Substitutions in a nanobody against DNA polymerase III subunit chi

The target is DNA polymerase III subunit chi from Gammaproteobacteria: MGASGYCRYCLESGRAERRNRTSRSAVDGIPAPGLMSKVSFYLLKQDQAVERYVFACRLCEKVFAQGLKVYIHTDTAEQAQYMDDLLWSFRPDSFLPHALIDTEIEEDVTIVIGHGEQHQPGYDVLINLGEEVPSFFSEYPRVAEIVTAADEEKQRGRQRWSSYKEAGAELESHQA

The starting nanobody, numbered sequentially along its chain, is: EVQLVESGGGLVQAGGSLRLSCVASGITISRANIAWYRQPPGNERDWVATILGGHTQYADSVKGRFTVSRDNAKNTLYLQMNSLEPEDTATYYCWDYAYEIWGQGTLVTVSS

Predicted starting complex, target first:
Amino acid sequence: MGASGYCRYCLESGRAERRNRTSRSAVDGIPAPGLMSKVSFYLLKQDQAVERYVFACRLCEKVFAQGLKVYIHTDTAEQAQYMDDLLWSFRPDSFLPHALIDTEIEEDVTIVIGHGEQHQPGYDVLINLGEEVPSFFSEYPRVAEIVTAADEEKQRGRQRWSSYKEAGAELESHQA
Amino acid sequence: EVQLVESGGGLVQAGGSLRLSCVASGITISRANIAWYRQPPGNERDWVATILGGHTQYADSVKGRFTVSRDNAKNTLYLQMNSLEPEDTATYYCWDYAYEIWGQGTLVTVSS
């Protein structure tokens, strides 16, 4: 390993990338091996967009306490950075090990945040903070959707619900 | 025990200014995620401003007139309110996102 920040060990240990299957077909409505994805919609009473991020922090705490791993999907690098900042400071007396996907991810990290088509296969929970259903959602056994009370958010939430339903996911909703 | 205590409310004329304080105990303000809300007489609580992950955001109705700031030495969050209007009359509360607690509120009355 040199001082350049490039690590051949990291490239040779890219086992997760070799196991990443982009061909799991929503066309057939059958998710990746195992049970089909269970998608939970959390319907918030508040209408401010930041409340999705706050709720995501609460979900991360719950999932971390269960010993499970979370991938958080955002639409942009700026949103991913915002989520990263928020997780850092969310509870002053506890720390949730997290990292941005485009950084070196330490072995104790259980929460990864990303945007675009790159994601963390093999994780237990996908939290979607994007506007669209991610193409890779079926690789996760559990998916969390968060919808504020704002009218535009509710409309986009209904569109995502329909997309999951067409893909054959098991859907449920919760008043949060 | 985690507590938030608001103060600094009072009677002020339209166009005036007022600074509200939210004093925290049991949490460290410099790292806290807190919102200001207000409840006009006979109405539900409305969101006013938030500091989350070091980022500040404001409701459209107060943007440019209200500013959130912190004094870490006093473990206090401030809401500086300028160019006050009668519509700003309300009981003002701070809310901590992590612990999900409210302060007791402080009343602001803006006379025309």

All structures and binding outcomes here are computed predictions, with no measurements behind them.

The first variant is p.Asn33Ala/p.Gln57Glu. Binder Asn33, in CDR1, hydrogen-bonds to the backbone of target Ser89, while Gln57, in CDR2, grazes target Val50 and Tyr82. The modelled interaction gets stronger, and this becomes the parent sequence. In a shifted pose, Ala33 lies lightly against target Val50, Val54 and Leu86, and Glu57 rests on target Gln48 and hydrogen-bonds to the backbone of Ala49 and Val50. A carboxylate suits backbone amides, though either substitution could explain the gain.

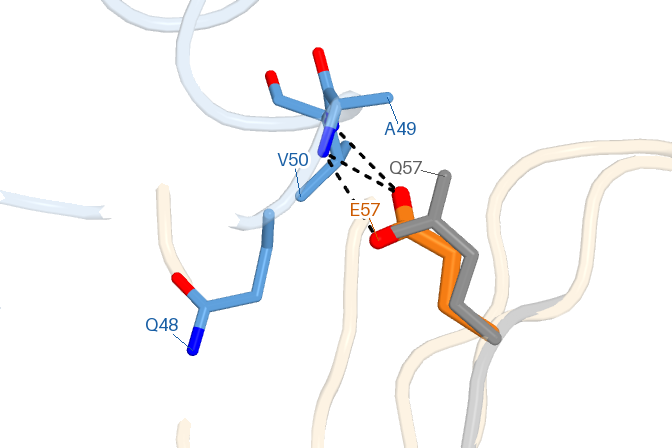
An overlay shows p.Gln57Glu, with the old side chain gray, the new one orange, and target Gln48, Ala49 and Val50 blue. These views use one predicted model apiece and draw its polar contacts as dashes; the text goes by what most predictions agree on, which may be fewer bonds.

Next comes p.Arg31His/p.Glu100Tyr. Arg31, in CDR1, lies against target Asp85 and Trp88 and has a backbone hydrogen bond with Ser89; Glu100, in CDR3, forms a salt bridge with target Arg58. The variant is far less likely to bind, by the model. No reliable pose emerges, perhaps because both substitutions remove charges that complement the target.

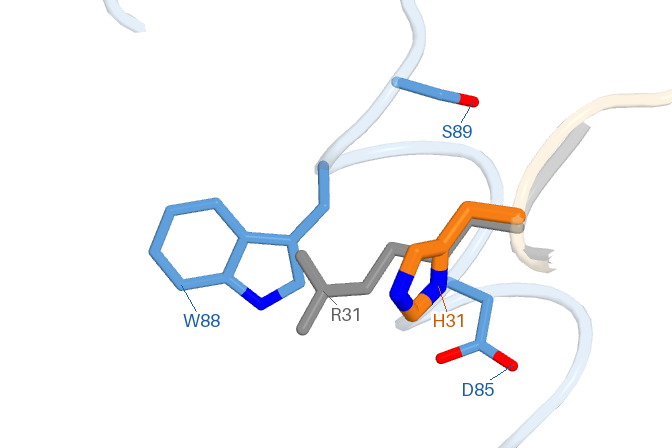
Laid onto the parent pose, p.Arg31His appears with target Asp85, Trp88 and Ser89.

In p.Ile34Met/p.Gly54Glu, CDR1 residue Ile34 has no lasting target contact, and CDR2 residue Gly54 only brushes target Tyr82. The pair is predicted to impair binding. Neither new residue engages the target, while binder His55 and Glu57 lose hydrogen bonds to target Tyr82 and Ala49, respectively, suggesting an indirect effect on CDR2.

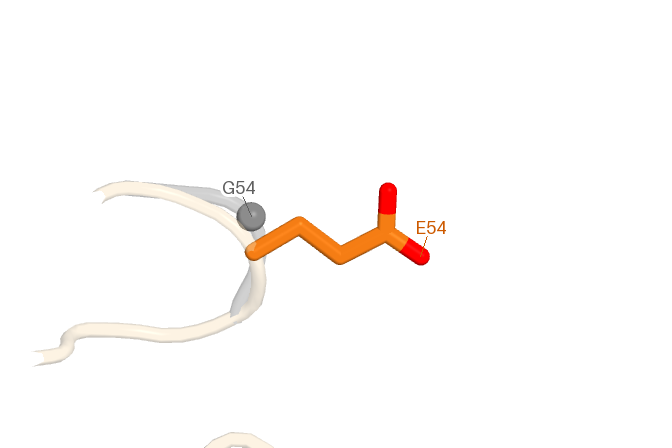
An overlay shows p.Gly54Glu, with no target residue near enough to draw.

The variant p.Arg31Met/p.Glu57Gln replaces the arginine beside target Asp85 and Trp88 and the glutamate bonded to the backbone of target Ala49 and Val50. The modelled interaction gets much weaker. The binder cannot be placed with confidence, and the loss of either charge may be responsible.

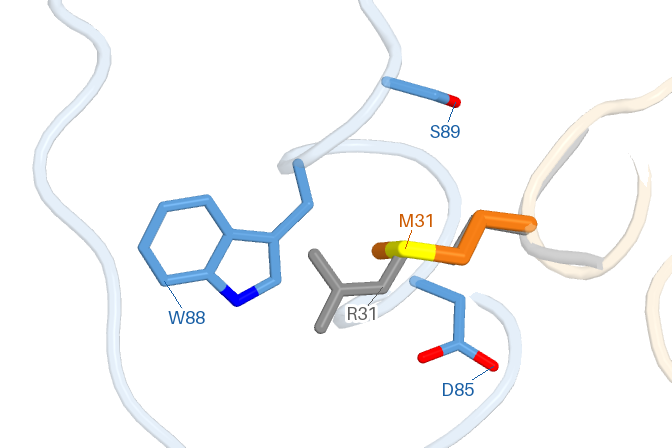
The substitution p.Arg31Met is laid onto the parent pose beside target Asp85, Trp88 and Ser89.

Within CDR3, p.Tyr97Arg/p.Tyr99Gln exchanges Tyr97, which lies on target Val50, Glu51 and Val54, and Tyr99, which lies on target Pro92. Predicted binding is essentially unchanged, and the parent sequence stays. Arg97 forms a salt bridge with target Glu51 but approaches the positive Arg58, so attraction and repulsion may cancel. Gln99 keeps the proline contact and hydrogen-bonds to the backbone of target Ser89 and Phe90.

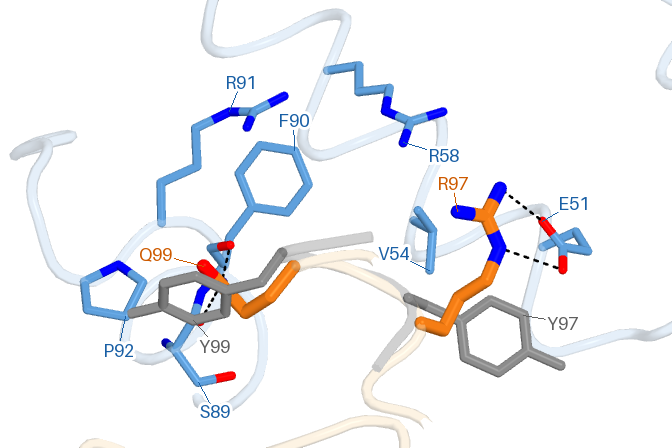
Target Glu51, Val54, Arg58 and Ser89 through Pro92 accompany p.Tyr97Arg/p.Tyr99Gln.

With p.Gly53Lys/p.Gly54Lys, lysines replace CDR2 glycines that just reach target Tyr82. By the model, binding becomes less likely. Lys53 rests on target Asp85 and Trp88, and Lys54 grazes Asp85, but the pose moves and binder Leu52 and His55 lose contacts with target Tyr53 and Tyr82, respectively. Adjacent long, positive side chains may be hard for this loop to accommodate.

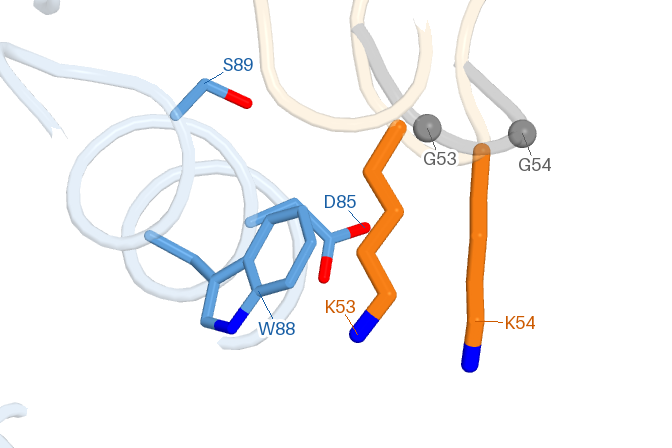
An overlay shows p.Gly53Lys/p.Gly54Lys with target Asp85, Trp88 and Ser89.

The variant p.Ala33Tyr/p.Gly54Asn/p.Tyr97Ser alters every CDR. Ala33 faces target Val50, Val54 and Leu86, Gly54 skims target Tyr82, and Tyr97 covers the same valines. The combination is predicted to impair binding severely. There is no dependable pose to interpret, but crowding at binder position 33 and loss of the ring at 97 are plausible causes.

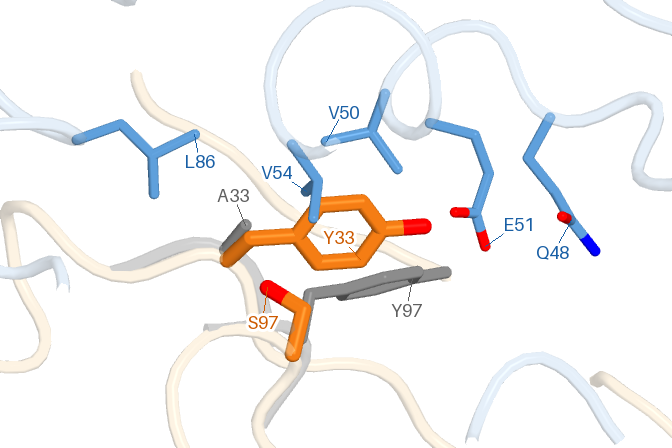
On the parent pose, p.Ala33Tyr/p.Tyr97Ser appears with target Val50, Glu51, Val54 and Leu86.

In p.Ala33Leu/p.Gly54Asn, the same alanine and glycine change, both in only light contact with the target. The modelled interaction holds about level, and the parent sequence is kept. Leu33 settles against target Val50 and Leu86, while Asn54 finds no steady partner. As the pose shifts, binder Arg31 and Thr50 lose packing, which may offset the added hydrophobic contact.

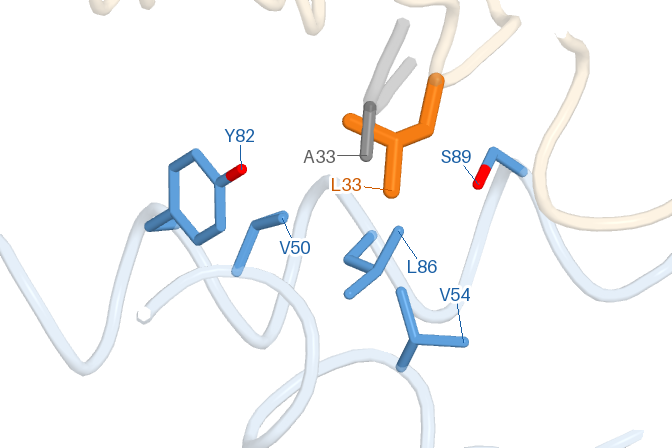
Target Val50, Val54, Tyr82, Leu86 and Ser89 are drawn with p.Ala33Leu.

Then p.Ala33Gly/p.Gly54Gln/p.Tyr97His changes the residues facing target Val50 and Val54, along with the glycine near target Tyr82. The model makes this variant much less likely to bind. It yields no trustworthy pose; reduced hydrophobic cover for the valines is one possible reason.

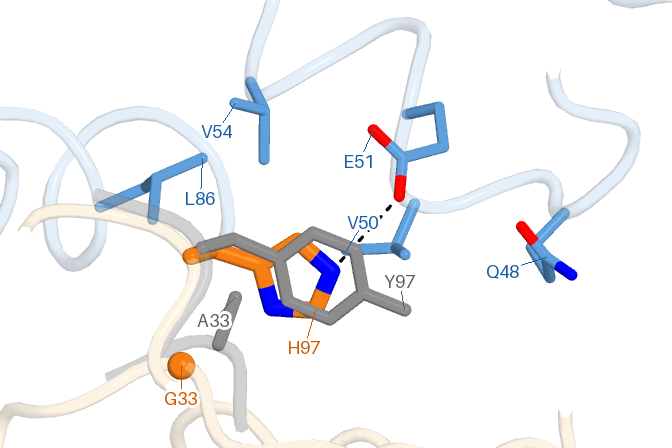
The pair p.Ala33Gly/p.Tyr97His is shown with target Val50, Glu51, Val54 and Leu86.

The variant p.Ala33Gly/p.Glu100Gln removes the methyl group near the target valines and the charge paired with target Arg58. The modelled interaction weakens. In an altered pose, Gly33 has no stable contact and Gln100 scarcely reaches the arginine. A neutral amide probably substitutes poorly for the salt bridge, although the glycine may contribute.

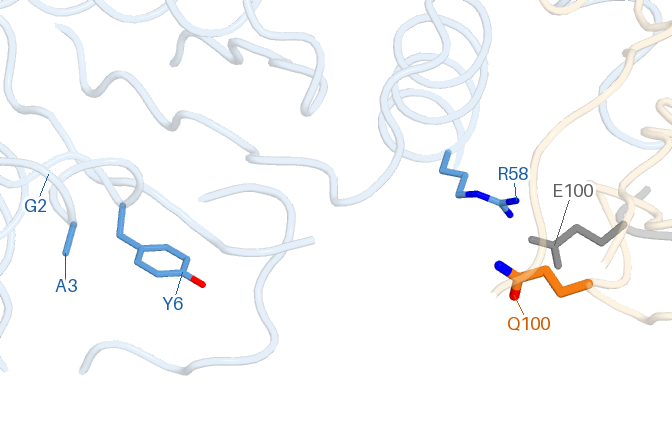
The substitution p.Glu100Gln appears with target Gly2, Ala3, Tyr6 and Arg58.

In p.Gly53Lys/p.Gly54Glu/p.Tyr99Arg, the glycines skimming target Tyr82 change together with the tyrosine on target Pro92. This is predicted to improve binding greatly, and it becomes the parent sequence. The pose shifts, Lys53 forms a salt bridge with target Asp85, and Arg99 forms another with target Asp93 while hydrogen-bonding to the Ser89 backbone. Binder His55 also gains a hydrogen bond to target Asp85. Matching these acidic sites likely outweighs the repulsion between Glu54 and target Asp85, though no substitution can be credited alone.

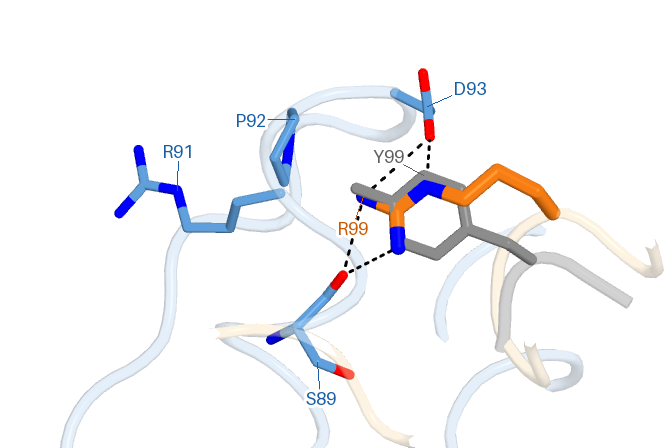
Target Ser89, Arg91, Pro92 and Asp93 are shown with p.Tyr99Arg.

Next, p.Lys53Arg/p.Arg99His exchanges the salt-bridge partners of target Asp85 and Asp93. The modelled interaction becomes far weaker. Arg53 preserves its bridge, whereas His99 makes no lasting contact, so the shorter, mostly neutral histidine is the likelier cause.

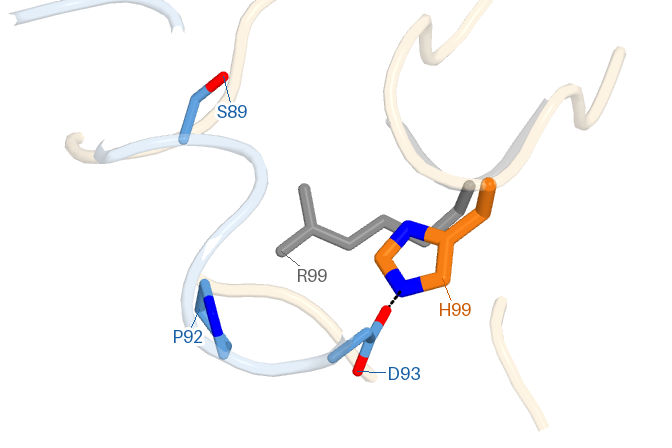
The substitution p.Arg99His is drawn with target Ser89, Pro92 and Asp93.

The variant p.Leu52Phe/p.Glu100Gly replaces the CDR2 leucine lying on target Tyr82, Asp85 and Leu86 and the glutamate paired with target Arg58. Binding is much less likely, by the model. Phe52 touches the same residues as the leucine, but Gly100 offers the arginine nothing, and binder His55 loses its bond to target Asp85. These polar losses probably matter, although the larger ring may share responsibility.

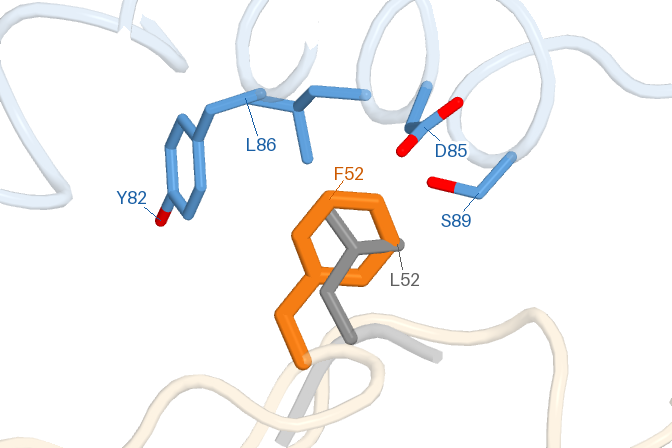
Target Tyr82, Asp85, Leu86 and Ser89 appear with p.Leu52Phe.

In p.Ile34Met/p.His55Tyr/p.Thr56Ile, only His55 has steady contacts, resting on target Tyr82 and hydrogen-bonding to Asp85. The modelled interaction strengthens, and all three substitutions enter the parent sequence. Tyr55 keeps both roles, while Met34 and Ile56 stay off the target. Binder Thr50 regains target Val50, and binder Arg99 adds a bond to the backbone of target Arg91. Tyrosine may fit this helical surface better, but its effect is not isolated.

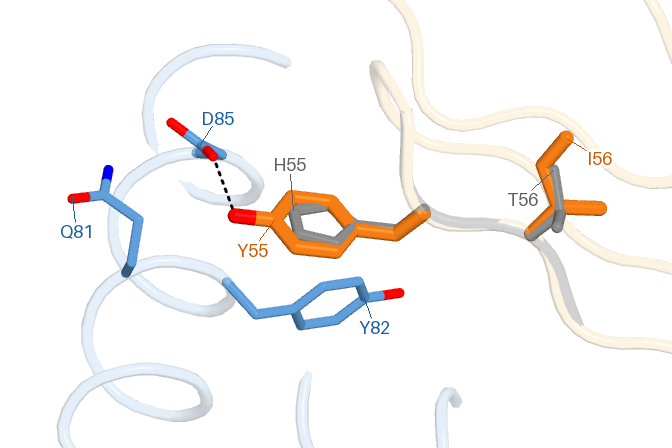
An overlay shows p.His55Tyr/p.Thr56Ile with target Gln81, Tyr82 and Asp85.

With p.Ala98Ile/p.Glu100Arg, CDR3 changes beside target Arg58, which bonds to the Ala98 backbone and pairs with Glu100; the alanine also touches target Phe90. A large impairment of binding is predicted. Ile98 reaches target Val54 and Leu86, and Arg100 pairs with target Glu51 but sits near Arg58. The pose moves, and binder Leu52 and Tyr97 lose packing, plausibly through charge repulsion or added bulk.

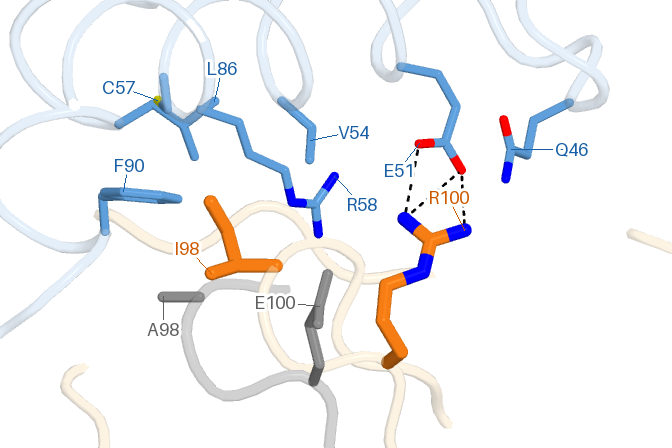
The pair p.Ala98Ile/p.Glu100Arg appears with target Glu51, Val54, Arg58, Leu86 and Phe90.

The variant p.Arg31Tyr/p.Tyr55Phe replaces an arginine that now only brushes target Ser89 and the tyrosine engaging target Tyr82 and Asp85. The modelled interaction weakens sharply. In a shifted pose, Tyr31 engages target Ser89, and Phe55 keeps the ring contact but cannot hydrogen-bond to the aspartate. The missing hydroxyl is a likely contributor.

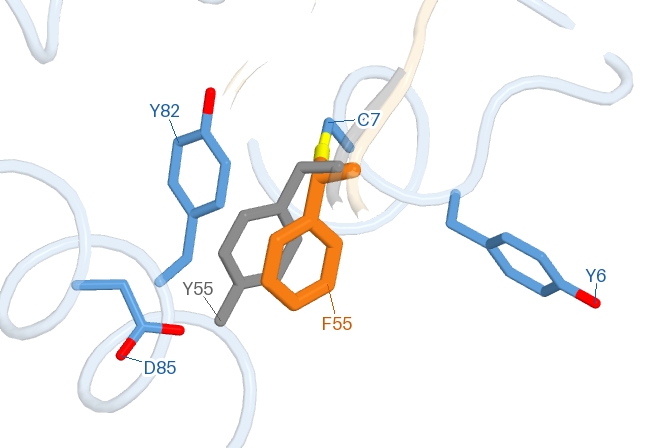
An overlay shows p.Tyr55Phe with target Tyr6, Cys7, Tyr82 and Asp85.

In p.Tyr55Phe/p.Glu100Thr, the groups replaced are the hydroxyl bonded to target Asp85 and the carboxylate paired with target Arg58. The variant is far less likely to bind, by the model. Phe55 lies on target Ala49 and Tyr82, Thr100 hardly meets the arginine, and binder Leu52 loses packing as the pose moves. Both polar interactions may help hold the binder in position.

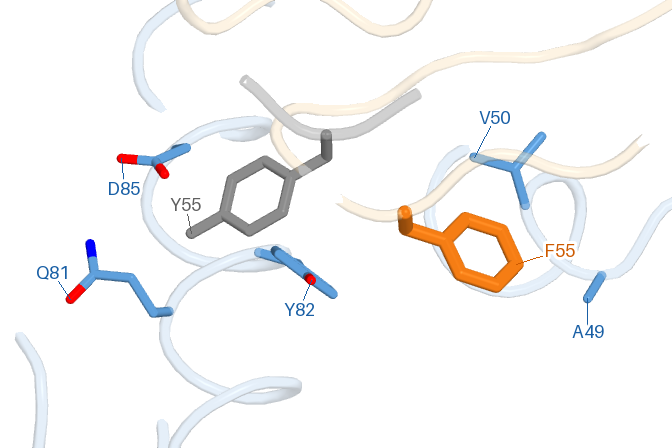
Target Ala49, Val50, Gln81, Tyr82 and Asp85 are drawn with p.Tyr55Phe.

The best design overall, predicted to bind far better than the start, carries p.Asn33Ala/p.Ile34Met/p.Gly53Lys/p.Gly54Glu/p.His55Tyr/p.Thr56Ile/p.Gln57Glu/p.Tyr99Arg. Its sequence is: EVQLVESGGGLVQAGGSLRLSCVASGITISRAAMAWYRQPPGNERDWVATILKEYIEYADSVKGRFTVSRDNAKNTLYLQMNSLEPEDTATYYCWDYAREIWGQGTLVTVSS

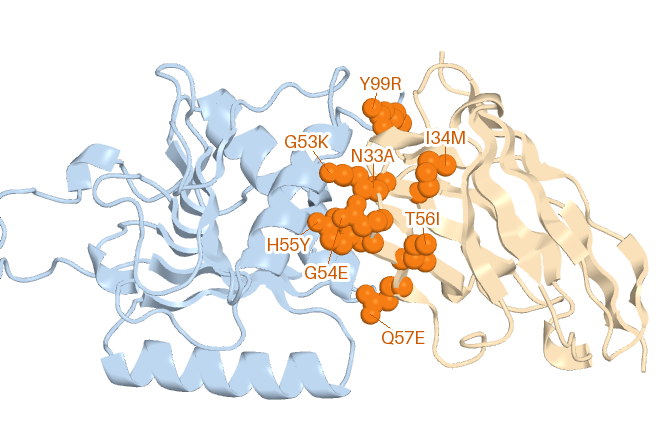
The whole complex shows the target in pale blue and the binder in pale orange, with side chains that differ from the start as orange spheres.

The predictions favor a binder that matches the target's charges around a hydrophobic patch, chiefly through CDR2 and CDR3. That means a positive side chain at binder position 53 for target Asp85, arginine at 99 for target Asp93 and the nearby backbone, and glutamate at 100 for target Arg58. At 55 they favor a ring that lies on target Tyr82 and can also hydrogen-bond to Asp85, as tyrosine does. Binder Thr50, Leu52, Tyr97 and Ala98 cover target Val50, Val54, Leu86 and Phe90, while framework Trp47 rests on target Gln48.

The predictions disfavor removing or reversing the charge at binder position 100, histidine in place of Arg99, phenylalanine at 55, and lysines at both 53 and 54. Variants that replace Arg31, put glycine or tyrosine at 33, or put serine or histidine at 97 also fare poorly. Because these substitutions always come in combination, each preference remains an inference.